The target was an AraC family transcriptional regulator from Paraflavitalea. Its binding site was a mostly helical surface, with a hydrophobic patch of leucine, alanine and phenylalanine side chains bordered by charged residues and an N-terminal loop.

Target sequence: MKEVSTLSHQDLEKVLEAARIIENNLKYHYRIPELAEKLLINKNKLKEDFKTAFGIGPYAFLLQKRLEKAKILLMADVNIRSIALSLGFVGYHAETNFIKFFKKNMHQPPAAWRRDQLKNGRIEEANKQSA

The binder was a nanobody (VHH) of 116 residues, with this starting sequence: QVQLVESGGGLVRTGGSLRLSCAASGSTHGFLITKWYRQAPGLQREWIATILPAGKTFYASSVEGRFTGSRENEETVYLYLNNLEPEDTAVYYCEVVDVTTEESYWGQGTQVTVSS

Co-folded model of the target and the binder:
């Protein structure tokens, strides 16, 4: 109870808006100073309050949301390169970097993960949840 | 659809304890805020606690020090009610809010009755 973050109601609302800004544009990596400026909050305070609210920082939040969106797109049979580009993996190595990202988090490559989901009959459940 | 089930209410004597639970299921993903409210007969609904996705909990002054919120996992939170007084008698409700969509979902409530 001592020295708990003084996350006020106003500060909480700004942190929640930061999360919405991030989720509404997964292709773009908003940096903390940029979010802080948009929300009229000190950047160190935003960093601290975001972690207090979510347990992770804004970049980790972005990556988690990208991963969730990637799973939705894989279940919708979107090709791997298109997924990578839509989620902000750019340049000649976009697909390769997306594959590394996905494998790190899901412990298998995207194509293998999709195939396993088809085999286990989970495509329809994921599509219903993602709408 | 998100479905909420509150449970754990009941009748206890003054000084007693209860554990309420709020379980969310269905198609929610990501980060949820869970809020607890109570409503005694003839009174307005009173906010009593908010549990953030990472588990940090805020309390109304009327319950701070006696009630403790905790997050079991992404779907389930508990509210521990300790040192209950007759004035704590109310229907207790949970509200779950999706942080990014701002959609909220309510349970039907669970009755807590504290006798002298």
């Amino acid at each position: 109870m001592k020295e708990v973050s003084t996350l006020s109601h106003q500060d909480l609302e700004k942190v929640l808006e930061a999360a919405r800004i991030i989720e509404n544009n997964l292709k773009y990596h908003y940096r903390i100073p940029e979010l802080a400026e948009k929300l009229l909050i000190n950047k160190n305070k935003l960093k601290e309050d975001f972690k207090t609210a979510f347990g992770i920082g804004p970049y980790a939040f972005l990556l988690q949301k990208r991963l969730e969106k990637a799973k939705i797109l894989l279940m919708a049979d979107v090709n791997i390169r298109s997924i990578a580009l839509s989620l902000g993996f750019v340049g000649y190595h976009a697909e390769t970097n997306f594959i590394k990202f996905f494998k790190k988090n899901m412990h298998q490559p995207p194509a293998a993960w999709r195939r396993d989901q088809l085999k286990n009959g989970r495509i329809e459940e994921a599509n219903k949840q993602s709408a | 659809q998100v479905q909420l089930v509150e449970s754990g209410g009941g009748l206890v004597r003054t000084g007693g304890s209860l554990r309420l639970s709020c379980a969310a299921s269905g198609s929610t993903h990501g980060f949820l805020i869970t809020k607890w409210y109570r409503q005694a007969p003839g009174l307005q609904r009173e906010w009593i606690a908010t549990i953030l996705p990472a588990g940090k909990t805020f309390y109304a002054s009327s319950v701070e020090g006696r009630f403790t919120g905790s997050r079991e996992n992404e779907e389930t939170v508990y509210l521990y009610l300790n040192n209950l007084e007759p004035e704590d008698t109310a229907v207790y409700y949970c509200e779950v809010v999706d942080v990014t969509t701002e959609e909220s979902y309510w349970g039907q409530g669970t009755q807590v009755t504290v006798s002298s």

All structures and binding outcomes described here were computed by a predictive model rather than measured. Each variant was made from, and compared with, the reference: the best design up to that point.

K56R changed CDR2 residue Lys56, which lay against target Val4 and Thr52. The variant was a far poorer predicted binder and could not be placed reliably on the target. Since the charge was preserved, the size or shape of the guanidinium group may have been responsible.

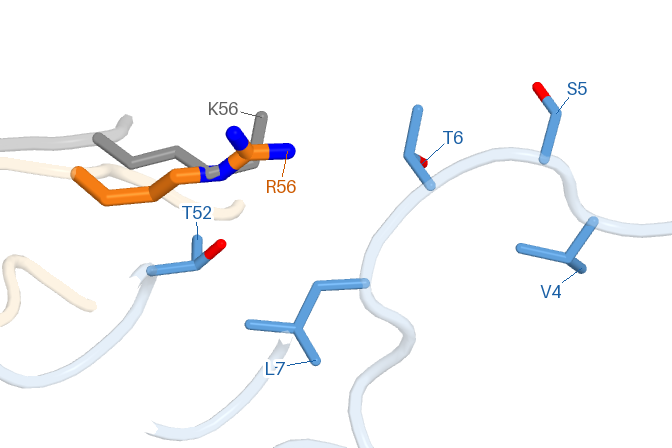
K56R is shown with the old side chain in gray, the new one in orange, and target Val4, Ser5, Thr6, Leu7 and Thr52 in blue. Here and below, any dashes link polar atoms that lie close in one sampled model; only those that persist from model to model count as bonds in the text.

F58H replaced Phe58, a CDR2 residue resting on target Leu7. It was predicted to weaken binding greatly, and no dependable complex emerged. The more polar imidazole ring was probably a poor partner for the leucine.

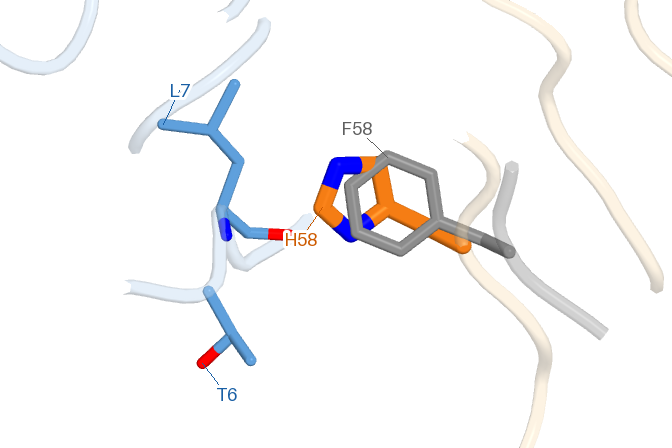
F58H is shown beside target Thr6 and Leu7.

In CDR3, E102V altered Glu102, which lay along target Arg20 and formed a salt bridge with it. A large predicted loss followed, with the binding mode left uncertain. Valine cannot pair with arginine's charge, which suggested that the salt bridge mattered.

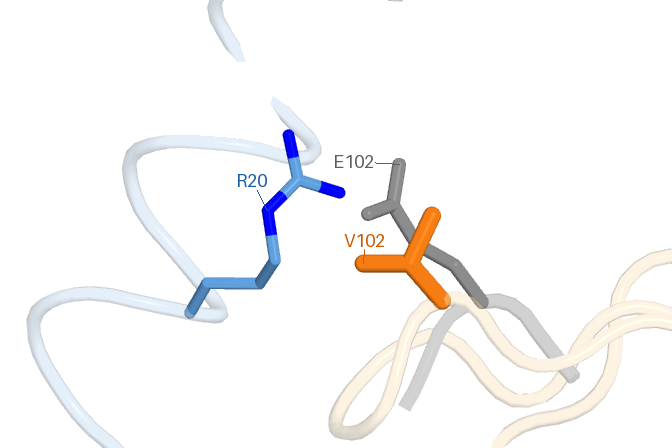
E102V is shown with target Arg20.

V99R changed CDR3 residue Val99, which touched target Leu16 and Phe54 and hydrogen-bonded through its backbone to target Arg20. The variant scored below the reference and had no reliable placement. A long, positive side chain likely suited neither the hydrophobic patch nor the nearby arginine.

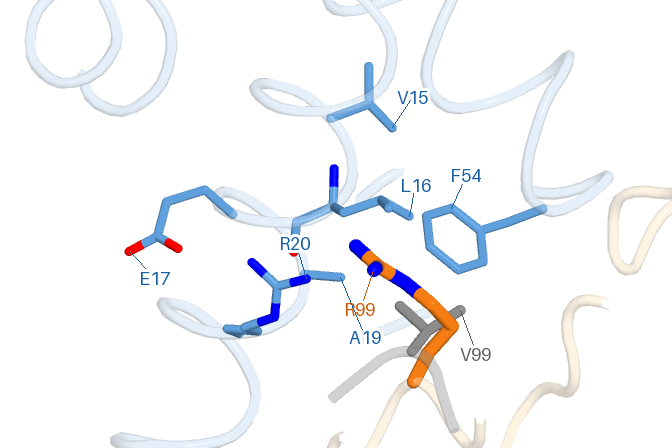
V99R is overlaid on the reference pose, near target Leu16, Arg20 and Phe54.

T100I replaced the adjacent binder residue, Thr100, which contacted target Arg20 and Glu23 and hydrogen-bonded to the latter. The substitution was expected to reduce affinity sharply. The resulting complex was too uncertain to interpret, but loss of the hydroxyl that engaged the glutamate was a plausible cause.

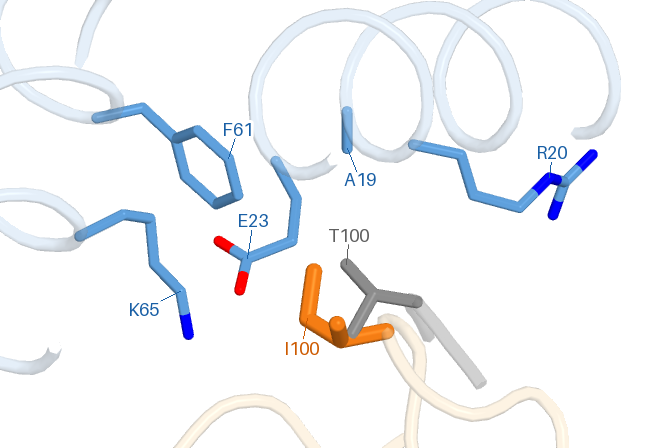
T100I is shown among target Ala19, Arg20, Glu23, Phe61 and Lys65.

F31Y added a hydroxyl to CDR1 residue Phe31, whose ring sat among target Phe54, Phe61, Gln64 and Lys65. This variant scored far below the reference, and its contacts could not be assigned. The site may have lacked room or a polar partner for the added group.

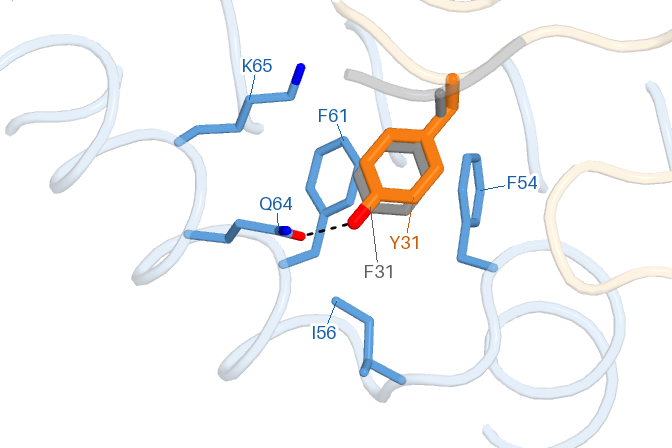
F31Y is shown with target Phe54, Ile56, Phe61, Gln64 and Lys65.

L52D changed Leu52 in CDR2, which was in contact with target Leu12 and Ala53. The result was a large predicted loss, without a well-defined complex. Aspartate probably gave up hydrophobic contact while placing a charge against nonpolar side chains.

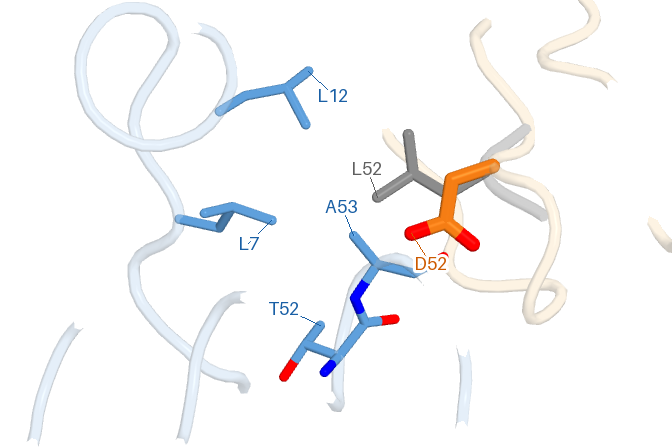
L52D is overlaid on the reference pose, with target Leu7, Leu12, Thr52 and Ala53.

L52Y exchanged the same leucine, next to target Leu12 and Ala53, for an aromatic residue. Binding was predicted to weaken greatly, and the nanobody's position was uncertain. The rigid ring may have been too bulky for the space that leucine occupied.

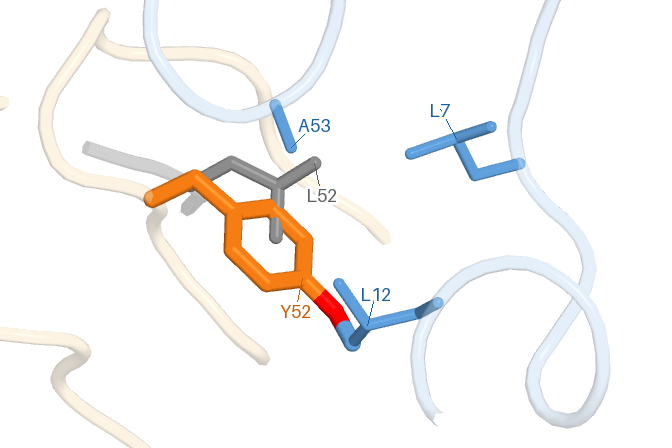
L52Y is shown beside target Leu7, Leu12 and Ala53.

F31V put a small, branched side chain in place of the binder ring that met target Phe54, Phe61, Gln64 and Lys65. It gave a much poorer predicted binder with no trustworthy pose. Valine, although hydrophobic, presumably could not span the surface that phenylalanine covered.

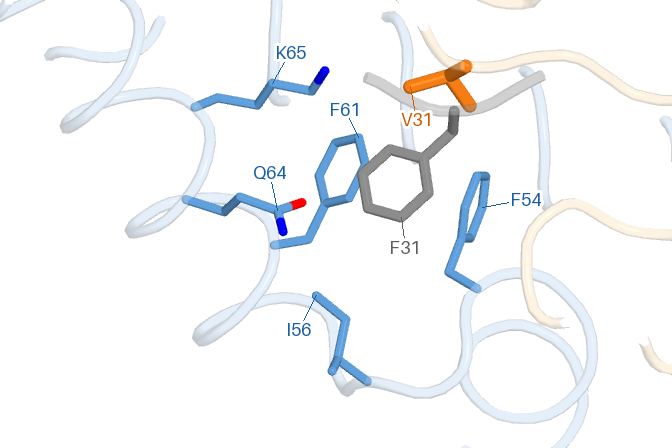
F31V is shown among target Phe54, Ile56, Phe61, Gln64 and Lys65.

F58M replaced binder Phe58, the neighbor of target Leu7, with methionine. The substitution was predicted to strengthen binding, and the variant became the reference. Met58 lay against target Ser8 and His9, and the binder's framework residue Trp47 also gained contact with His9. A flexible, nonpolar chain may have fitted this junction of loop and helix better than the ring of either phenylalanine or histidine.

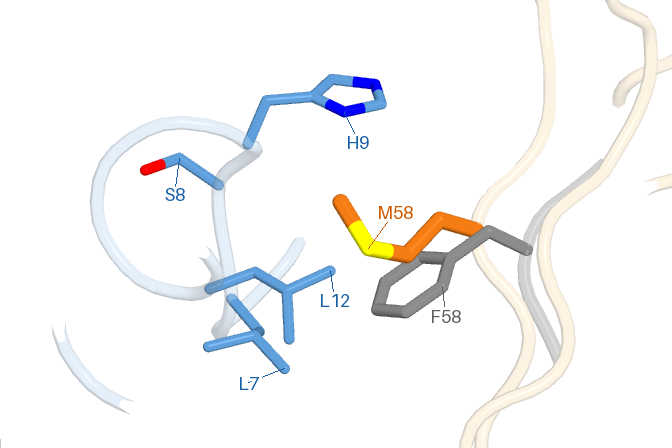
F58M is shown with target Leu7, Ser8, His9 and Leu12.

K56Y changed binder Lys56, which in the F58M reference touched target Thr52. The variant scored above that design, making F58M+K56Y the reference. Tyr56 kept the Thr52 contact, rested against target Leu7 and hydrogen-bonded to the Leu7 backbone. Its ring and hydroxyl together probably engaged the N-terminal loop in a way that lysine and arginine did not.

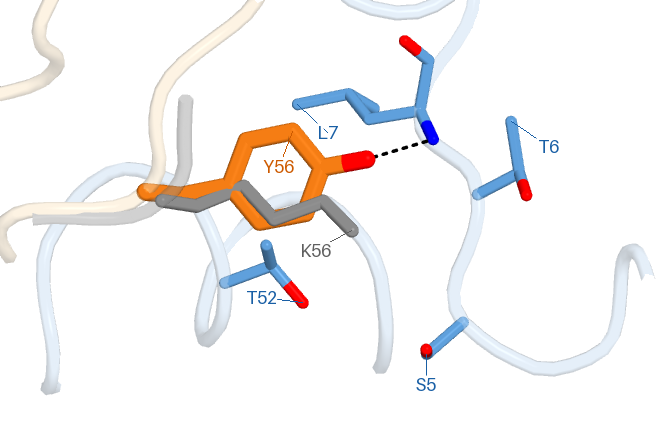
K56Y is shown beside target Ser5, Thr6, Leu7 and Thr52.

L52M substituted methionine for binder Leu52, which still contacted target Leu12 and Ala53. It was expected to reduce affinity substantially. Met52 touched the same target residues, so the contacts did not explain the loss. Leucine's compact, branched shape may have mattered in addition to its hydrophobicity.

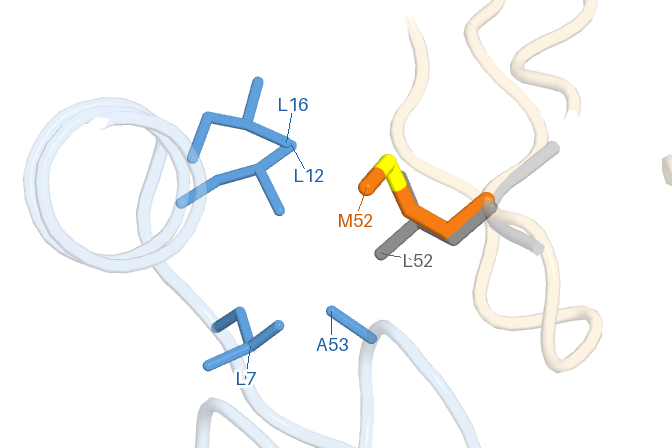
L52M is shown with target Leu7, Leu12, Leu16 and Ala53.

T100S removed a methyl group from binder Thr100, which lay against target Ala19, Arg20 and Glu23 and hydrogen-bonded to Glu23. This brought a predicted gain, and F58M+K56Y+T100S became the reference. Ser100 hydrogen-bonded to both Glu23 and Lys65 of the target, although packing was lost between binder Val99 and target Leu16, and between binder Glu102 and target Arg20. Taken with T100I, the result suggested that a well-placed hydroxyl counted for more here than nonpolar bulk.

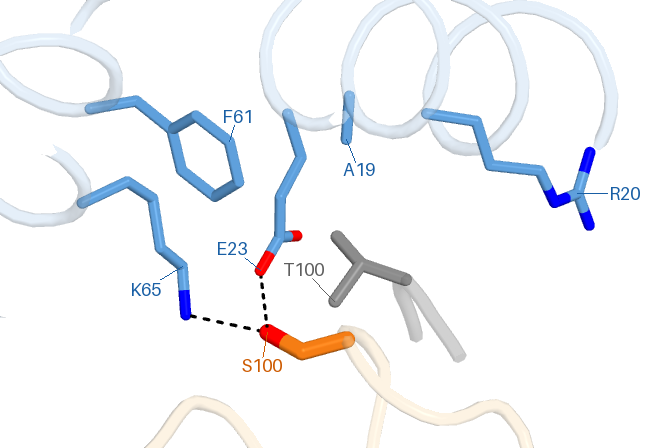
T100S is shown among target Ala19, Arg20, Glu23, Phe61 and Lys65.

L52E introduced glutamate where binder Leu52 met target Leu12 and Ala53. The variant scored far below the reference, and no reliable arrangement of the two proteins was found. As with aspartate, burying a carboxylate against this nonpolar surface was likely costly.

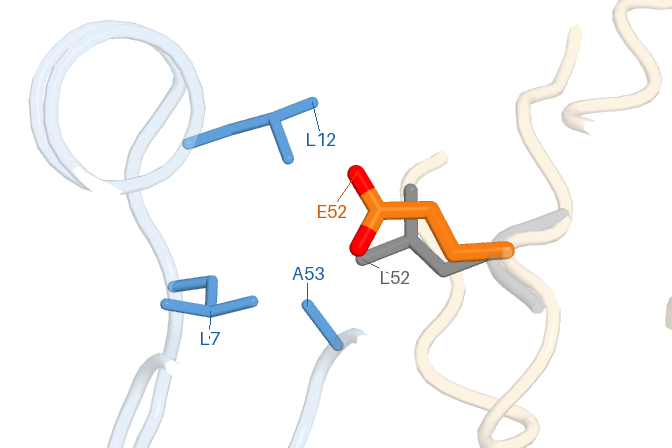
L52E is overlaid on the reference pose, near target Leu7, Leu12 and Ala53.

I33S changed Ile33 in CDR1, which leaned on target Leu16. A large predicted loss resulted, and the interface was left undefined. The small, polar serine probably could not replace isoleucine's hydrophobic contact.

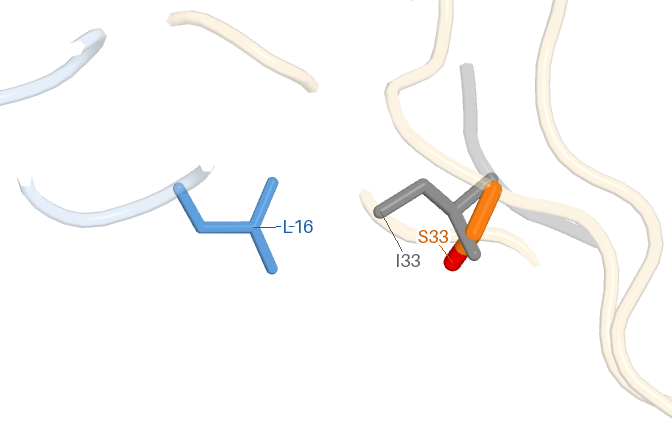
I33S is overlaid on the reference pose, beside target Leu16.

The best design overall was K56Y+F58M+T100S, a far better predicted binder than the starting nanobody, with a confidently modelled interface.

Final sequence: QVQLVESGGGLVRTGGSLRLSCAASGSTHGFLITKWYRQAPGLQREWIATILPAGYTMYASSVEGRFTGSRENEETVYLYLNNLEPEDTAVYYCEVVDVSTEESYWGQGTQVTVSS

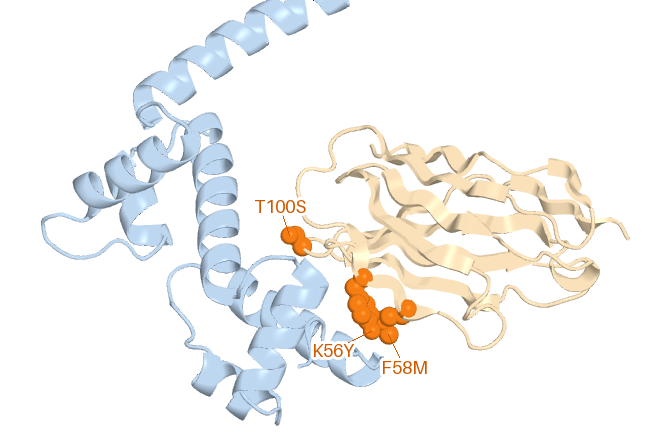
The whole final complex is shown with the target in pale blue, the binder in pale orange, and the side chains changed by K56Y+F58M+T100S as orange spheres.

Overall, the predictions favored a closely fitted hydrophobic center. In the final model, binder Phe31 sat among target Phe54, Ile56, Phe61, Gln64 and Lys65, binder Ile33 covered target Leu16, and binder Leu52 met target Leu12 and Ala53. These side chains were preferred to every alternative tried. Binder Pro53, Ala54 and Val99 also gathered around target Phe54, and binder Ala54 formed a backbone-to-backbone hydrogen bond with target Ala53, though binder positions 53 and 54 were never varied.

Around that center, the predictions favored tyrosine at binder position 56 to reach the backbone of target Leu7, and a flexible, nonpolar methionine at 58, which finally lay against target His9 and Leu12, with binder Trp47 also on His9. The target's charged edge was best matched by a small hydroxyl side chain at binder position 100, facing Glu23 and Lys65, and a glutamate at 102, which retained its salt bridge to Arg20. The predictions argued against adding charge at binder positions 52 or 99, changing side-chain size or shape at 31 or 52, and removing the polar groups at 100 or 102. They also disfavored serine at 33, arginine at 56 and histidine at 58.